Researcher: A phenylalanine lies on a strand of ribosomal protein S8 from Ochrophyta, amid tyrosines, valines and lysines. That surface is the target for an 89-residue helical minibinder.

The target sequence is: MVNDTISDMLTRIRNGNLVNHKVVKVDYTRLNYMLTRLLKAEGFIRGYETVKKENQKYIFLYLKYYSTNPKRSVIRGIQRVSKPGLRIYVNKNQIPTIFGNQGIAILSTSNGILTSLQAKELGVGGEVICYIW

The starting binder is: DEEEDLLEARRILLIYAKAVAAEDEGLSERDADRVIRRAEELFEENKEEFVEDVREWWEGGGDSDSLERLGESAMERFGLDDYIEELRQ

The predicted pose of the binder on its target:
């Protein structure tokens, strides 16, 4: 199920961070929601809310910035890894380390959406969705 | 319908007010909550024009750039920017 909706979400986050938006709206999917929860838990966003409009659902993400003189986004970069034309799977021994502790890989596993660290701790592999740093 | 439009407009105002308050390093968590409650009060006093603005925003696709403009205008219109400044001291 990894497809255009995840890429759309990641693009909206990236674009919102580039122009210092406080909140961005993305479409609701189960995968987008799980990714959103993980982003909040890892400290990449301030929070989120789910909104229903008529028969469609959306997620509003509160983007997070450092309180520095020049405002800087907490998310420095996002790279989609698996794409519709090229899915990337790793087993537990192939889980990438993203520049030590500078970023994370996000995986879709049988245990749900996990960070690279969580997947290593559980001993599971999966599809590599994206890198975030 | 009209009741749903009111609920949506209120929700959009509260989402944006929450985002502004959370980003403000000078506000405690308690003061940020006060901003949200104040926004609810002010919405009830002056909701009619904002409801139409939110409806137009949704009809235009509900994009994030126009959401930012809508939210900034609402914060000023409802006096929430001034209220936040008062809370900072």

Modeller: Every structure and effect on binding here comes from computation, not experiment. That phenylalanine, target F60, meets binder I12 and I15 from helix 1, W57 from helix 3 and L67 from helix 4.

Researcher: Binder A19 in helix 1 touches target K22 and Y62, while W58 in helix 3 lies against target K25, K53 and Y58. Is A19→V/W58→D likely to reinforce the interaction?

Modeller: No, it likely undermines it severely. The binder cannot be placed reliably, so its contacts are unknown. Losing the large ring or crowding position 19 could each be responsible. The starting design remains our baseline, the best so far.

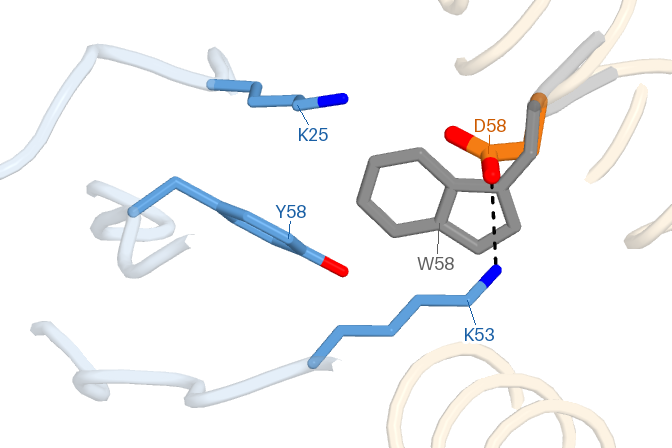
Binder W58→D is shown with target K25, K53 and Y58, the old side chain in gray, the new in orange and target residues in blue. The close-ups each come from a single predicted structure, whose polar contacts are dashed; the text goes by what most predictions agree on, which may be fewer bonds.

Researcher: Binder R11 in helix 1 rests on target V51, and D65 in helix 4 hydrogen-bonds to target H21. Should R11→W/D65→H keep, gain or lose binding?

Modeller: It is likely to lose binding. Both new rings touch the same partners, but the hydrogen bond disappears, as does binder K18's contact with target Y62. Those losses may matter, though neither mutation can be blamed alone.

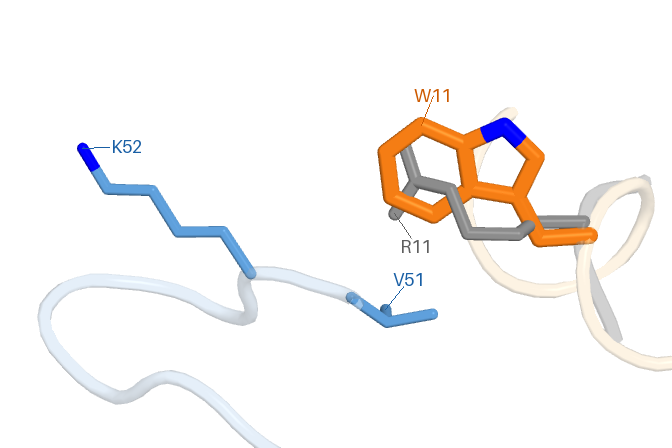
Binder R11→W is shown with target V51 and K52.

Researcher: What's the binding verdict on W58→E alone, replacing the ring that meets target K25, K53 and Y58?

Modeller: Unfavorable: weaker predicted binding. The glutamate forms a salt bridge with target K53, but the ring's packing is gone and binder I12 leaves target F60. A charge pair apparently cannot replace that broad surface.

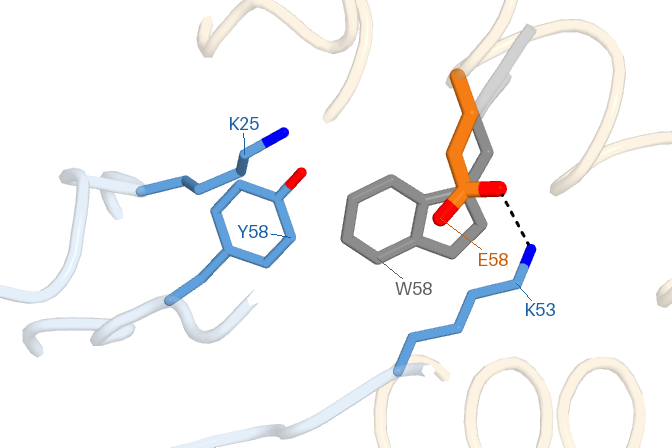
Binder W58→E appears beside target K25, K53 and Y58.

Researcher: I'm deciding whether to order R11→A/V20→L. These helix 1 residues touch target V51 and K22, respectively. Does it bind better or worse than the baseline?

Modeller: Much worse; predicted binding drops sharply. The leucine still meets target K22, but the alanine has no stable partner and binder K18 loses target Y62. Either shortening position 11 or enlarging position 20 could unsettle the helix.

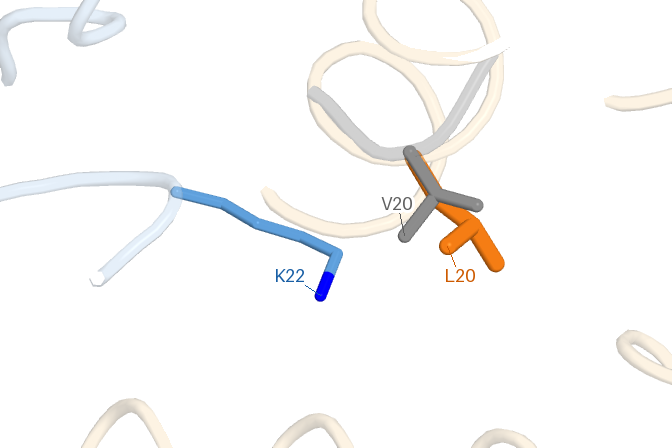
Binder V20→L is shown with target K22.

Researcher: Is W58→Y, putting a smaller aromatic where tryptophan meets target K25, K53 and Y58, worse at binding than the baseline?

Modeller: Yes, it is predicted to be worse. Tyrosine reaches only target K53, which loses its salt bridge to binder E8. As glutamate also falls short, tryptophan's breadth seems to matter more than aromatic character alone.

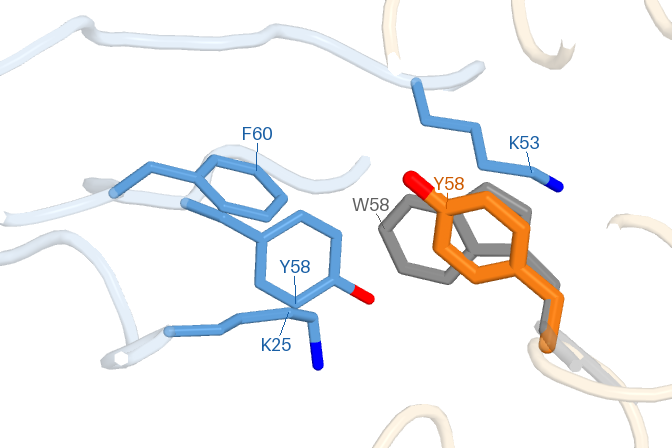
Binder W58→Y appears among target K25, K53, Y58 and F60.

Researcher: Binder S64 in helix 4 touches target V24 and hydrogen-bonds to the backbone of target K25. Is S64→D likely to reinforce the interaction?

Modeller: No, it likely leaves it as is, and the baseline stands. Aspartate keeps both contacts and adds a salt bridge to target R12. The cost of stripping water from those charges may cancel the benefit.

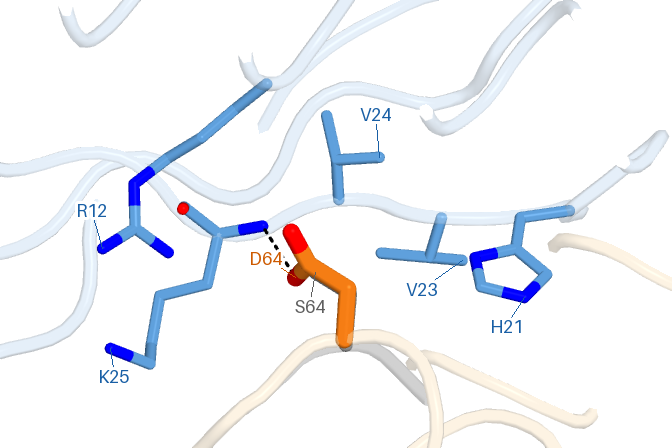
Binder S64→D is shown with target R12, V24 and K25.

Researcher: Binder K18 in helix 1 forms a salt bridge with target E49 and leans on target Y62, while binder R11 touches target V51. Is R11→A/K18→L expected to keep, gain or lose binding?

Modeller: It is likely to lose a great deal, and no dependable bound arrangement emerges. Removing both positive charges near target E49 is a plausible cause, but their effects cannot be separated.

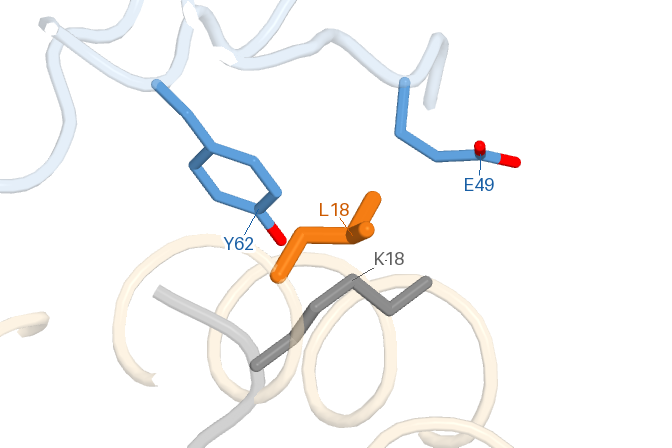
Binder K18→L appears beside target E49 and Y62.

Researcher: Binder Y16 in helix 1 lies against target K22. What's the verdict on Y16→W?

Modeller: Indifferent: no real change in predicted binding, so it is not adopted. Tryptophan keeps target K22 and also reaches V23, suggesting that extra ring surface here adds little.

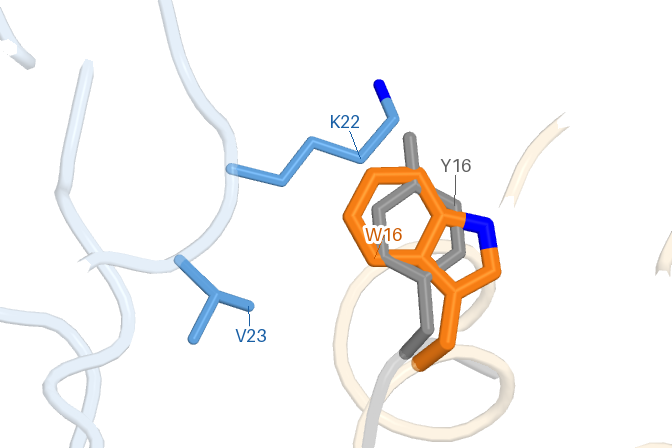
Binder Y16→W is shown with target K22 and V23.

Researcher: Binder E8 in helix 1 sits against target K53 and forms a salt bridge with it. If I order E8→R, should I expect better or worse binding?

Modeller: Worse; modelled binding drops. Arginine gives up target K53 and hydrogen-bonds to target Q56, which binder W58 now touches too. Reversing the charge beside a lysine probably costs more than those contacts return.

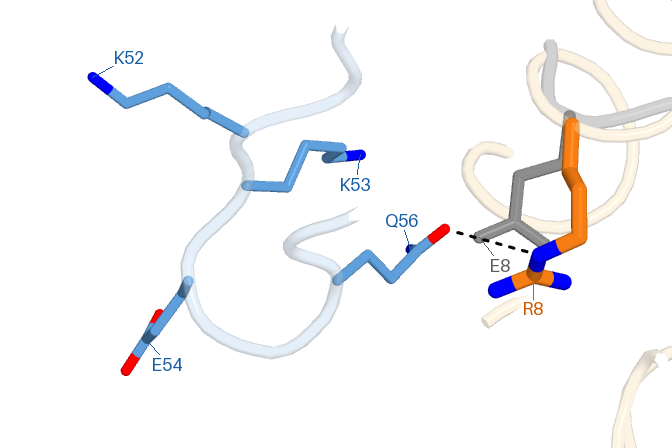
Binder E8→R appears with target K52, K53, E54 and Q56.

Researcher: Is R11→M, replacing the arginine that rests on target V51, worse than the baseline?

Modeller: No, predicted binding is equivalent, and arginine stays. Methionine also rests on target V51, so the nonpolar stretch of the side chain may be what counts in this arrangement.

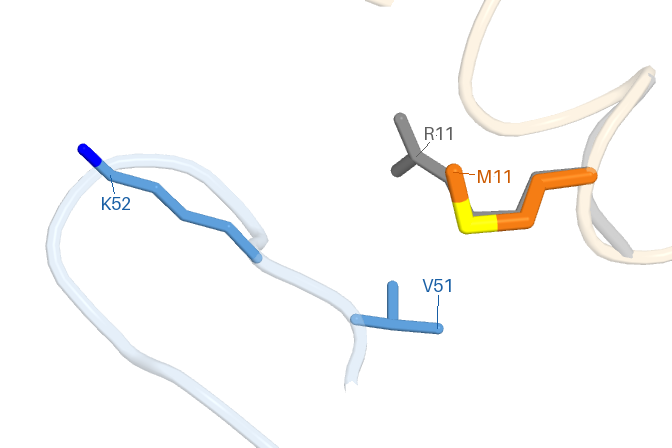
Binder R11→M is shown with target V51 and K52.

Researcher: Returning to binder S64, with its contacts to target V24 and the K25 backbone, is S64→N likely to reinforce the interaction?

Modeller: Yes, it is likely reinforced, and this becomes the baseline. Asparagine preserves both contacts and also nestles against target K25. Serine and aspartate lack that packing, so a longer, neutral polar group may fit this strand better.

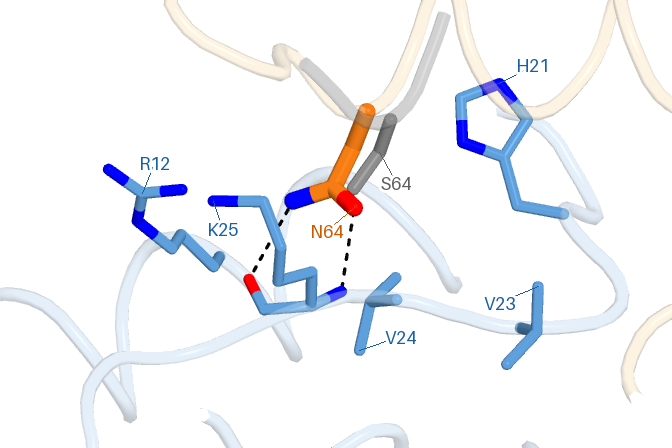
Binder S64→N appears beside target V23, V24 and K25.

Researcher: Binder E8 pairs with target K53, and E68 in helix 4 touches target H21 and hydrogen-bonds to the target K22 backbone. Should E8→Y/E68→P keep, gain or lose binding?

Modeller: It is likely to keep it, leaving the baseline unchanged. Tyrosine lies against target V51 and K53, and proline retains only target H21. Binder D5 takes over the K53 salt bridge, and binder R11 engages target E49 and the T50 backbone. Binder Y16, W57 and D65 lose packing, so gains and losses may balance.

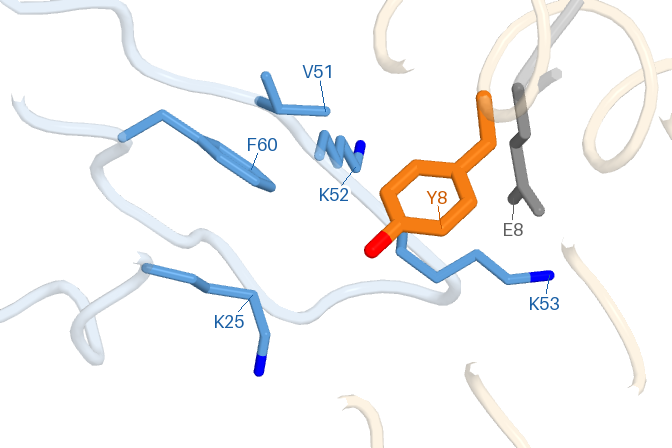
Binder E8→Y is shown with target V51, K53 and F60.

Researcher: The binder's own V51, in helix 3, has no lasting contact with the target. What's the verdict on V51→T?

Modeller: Indifferent: no real change is predicted, so valine stays. Threonine has no target partner either. Elsewhere binder D5 pairs with target K53, binder R11 reaches the target T50 backbone and binder I12 leaves target F60, apparently to little net effect.

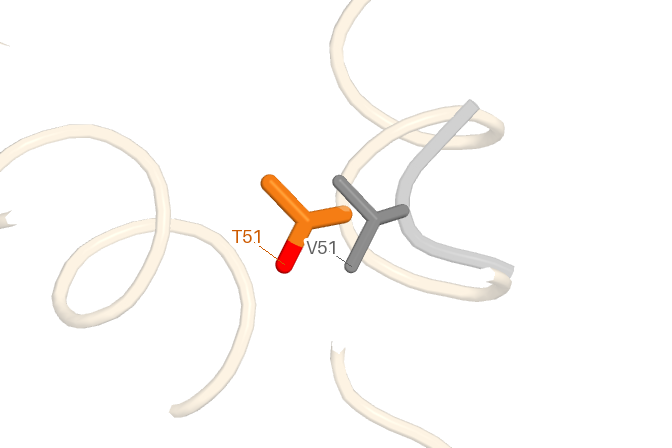
Binder V51→T is shown with no target residue near enough to draw.

Researcher: I'm considering ordering I15→L/N64→D. In the baseline, binder I15 touches target V23, F60 and Y62, and binder N64 holds target V24 and K25. Is binding better or worse?

Modeller: Far worse; predicted binding falls steeply. Leucine loses target V23, and aspartate trades packing against target K25 for a salt bridge to target R12. Binder E8 loses target K53 and binder K18 loses target Y62, despite new contacts elsewhere. Aspartate earlier only matched serine, so it probably surrenders asparagine's advantage, and leucine's different branching may add to the damage.

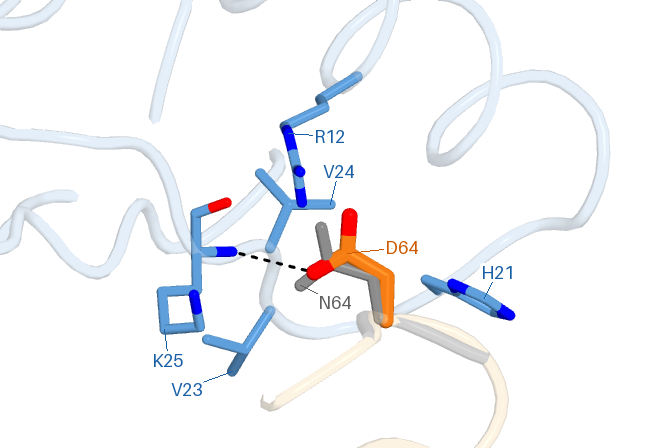
Binder N64→D appears with target R12, V24 and K25.

Researcher: Is R11→Q, another replacement for the arginine against target V51, worse than the baseline?

Modeller: No, it is computed to be equivalent and is not carried forward. Glutamine maintains that contact as methionine does, suggesting that reach matters more than charge here.

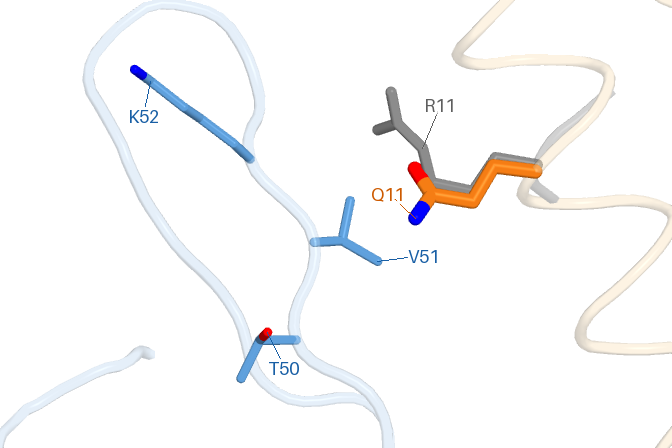
Binder R11→Q is shown with target T50, V51 and K52.

Researcher: Binder Y16 touches target K22, while A22, farther along helix 1, hydrogen-bonds through its backbone to target R46. Is Y16→L/A22→I likely to reinforce the interaction?

Modeller: Yes, it is likely reinforced, and both mutations join the baseline. Leucine only grazes target V23, while isoleucine exchanges the hydrogen bond for packing against target R46 and Y62. Binder R11 moves from target V51 to a salt bridge with target E49, which binder I15 also touches, and binder E23 loses its salt bridge to target K22. The isoleucine's added surface is a plausible cause, but neither mutation is seen alone.

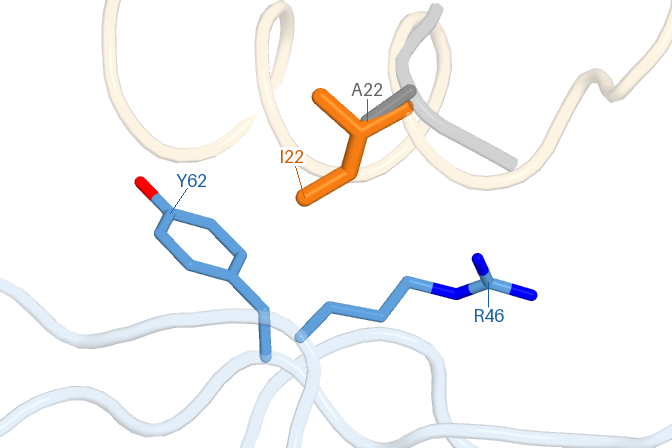
Binder A22→I appears beside target R46 and Y62.

Researcher: Binder R37 in helix 2 and E72 in helix 4 have no consistent target partners. Is R37→E/E72→D expected to keep, gain or lose binding?

Modeller: It is likely to keep it, so the baseline holds. Position 37 stays out of contact, and the aspartate forms a salt bridge with target K22, perhaps too exposed to water to add much.

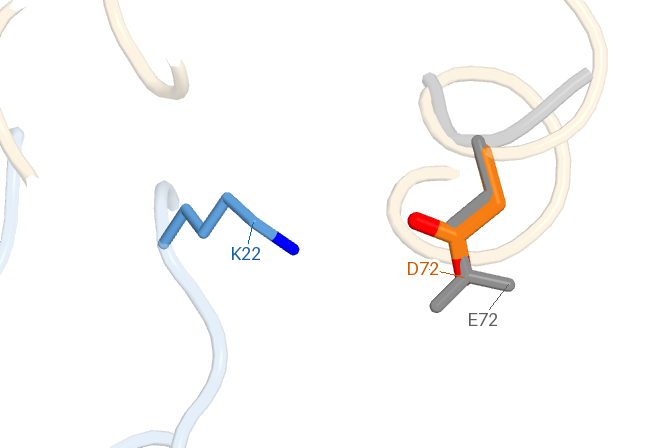
Binder E72→D is shown with target K22.

Researcher: Which design is best overall?

Modeller: The one carrying Y16→L/A22→I/S64→N, with a confidently modelled interface and far better predicted binding than the start.

Its sequence is: DEEEDLLEARRILLILAKAVAIEDEGLSERDADRVIRRAEELFEENKEEFVEDVREWWEGGGDNDSLERLGESAMERFGLDDYIEELRQ

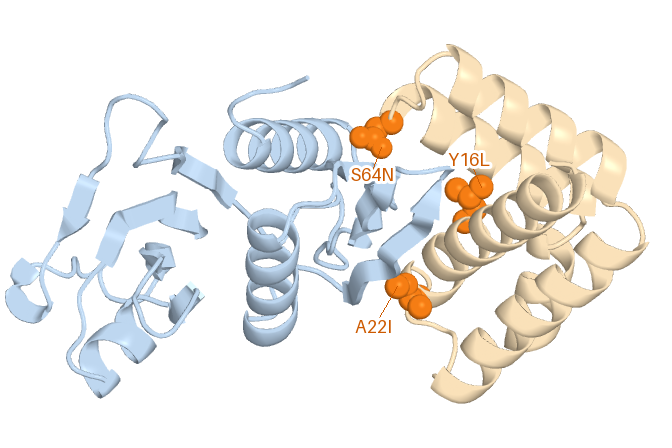
The whole final complex shows the target in pale blue and the binder in pale orange, with side chains that differ from the start as orange spheres.

Researcher: What does this target want from a binder?

Modeller: The predictions favor close packing across its strands. Binder I12, I15, W57 and L67 cover target F60, while binder I15, A19 and I22 gather around target Y62, though none of these is varied alone. The clearest preferences in the binder are a broad tryptophan at 58, spanning target K25, K53 and Y58, and a neutral asparagine at 64, bonded to the target K25 backbone.

Around that core, the favored design pairs binder E8 with target K53 and binder K18 with target E49. Binder position 11 accepts long, flexible side chains, charged or not, and position 16 need not be aromatic.

The predictions argue against shrinking binder W58 or putting a positive charge at position 8. Alanine at 11 and leucine at 15, 18 or 20 are suspect, as is valine at 19, but only from paired mutations. Added salt bridges to target R12 or K22 bring no predicted gain, whereas both improvements come with added packing.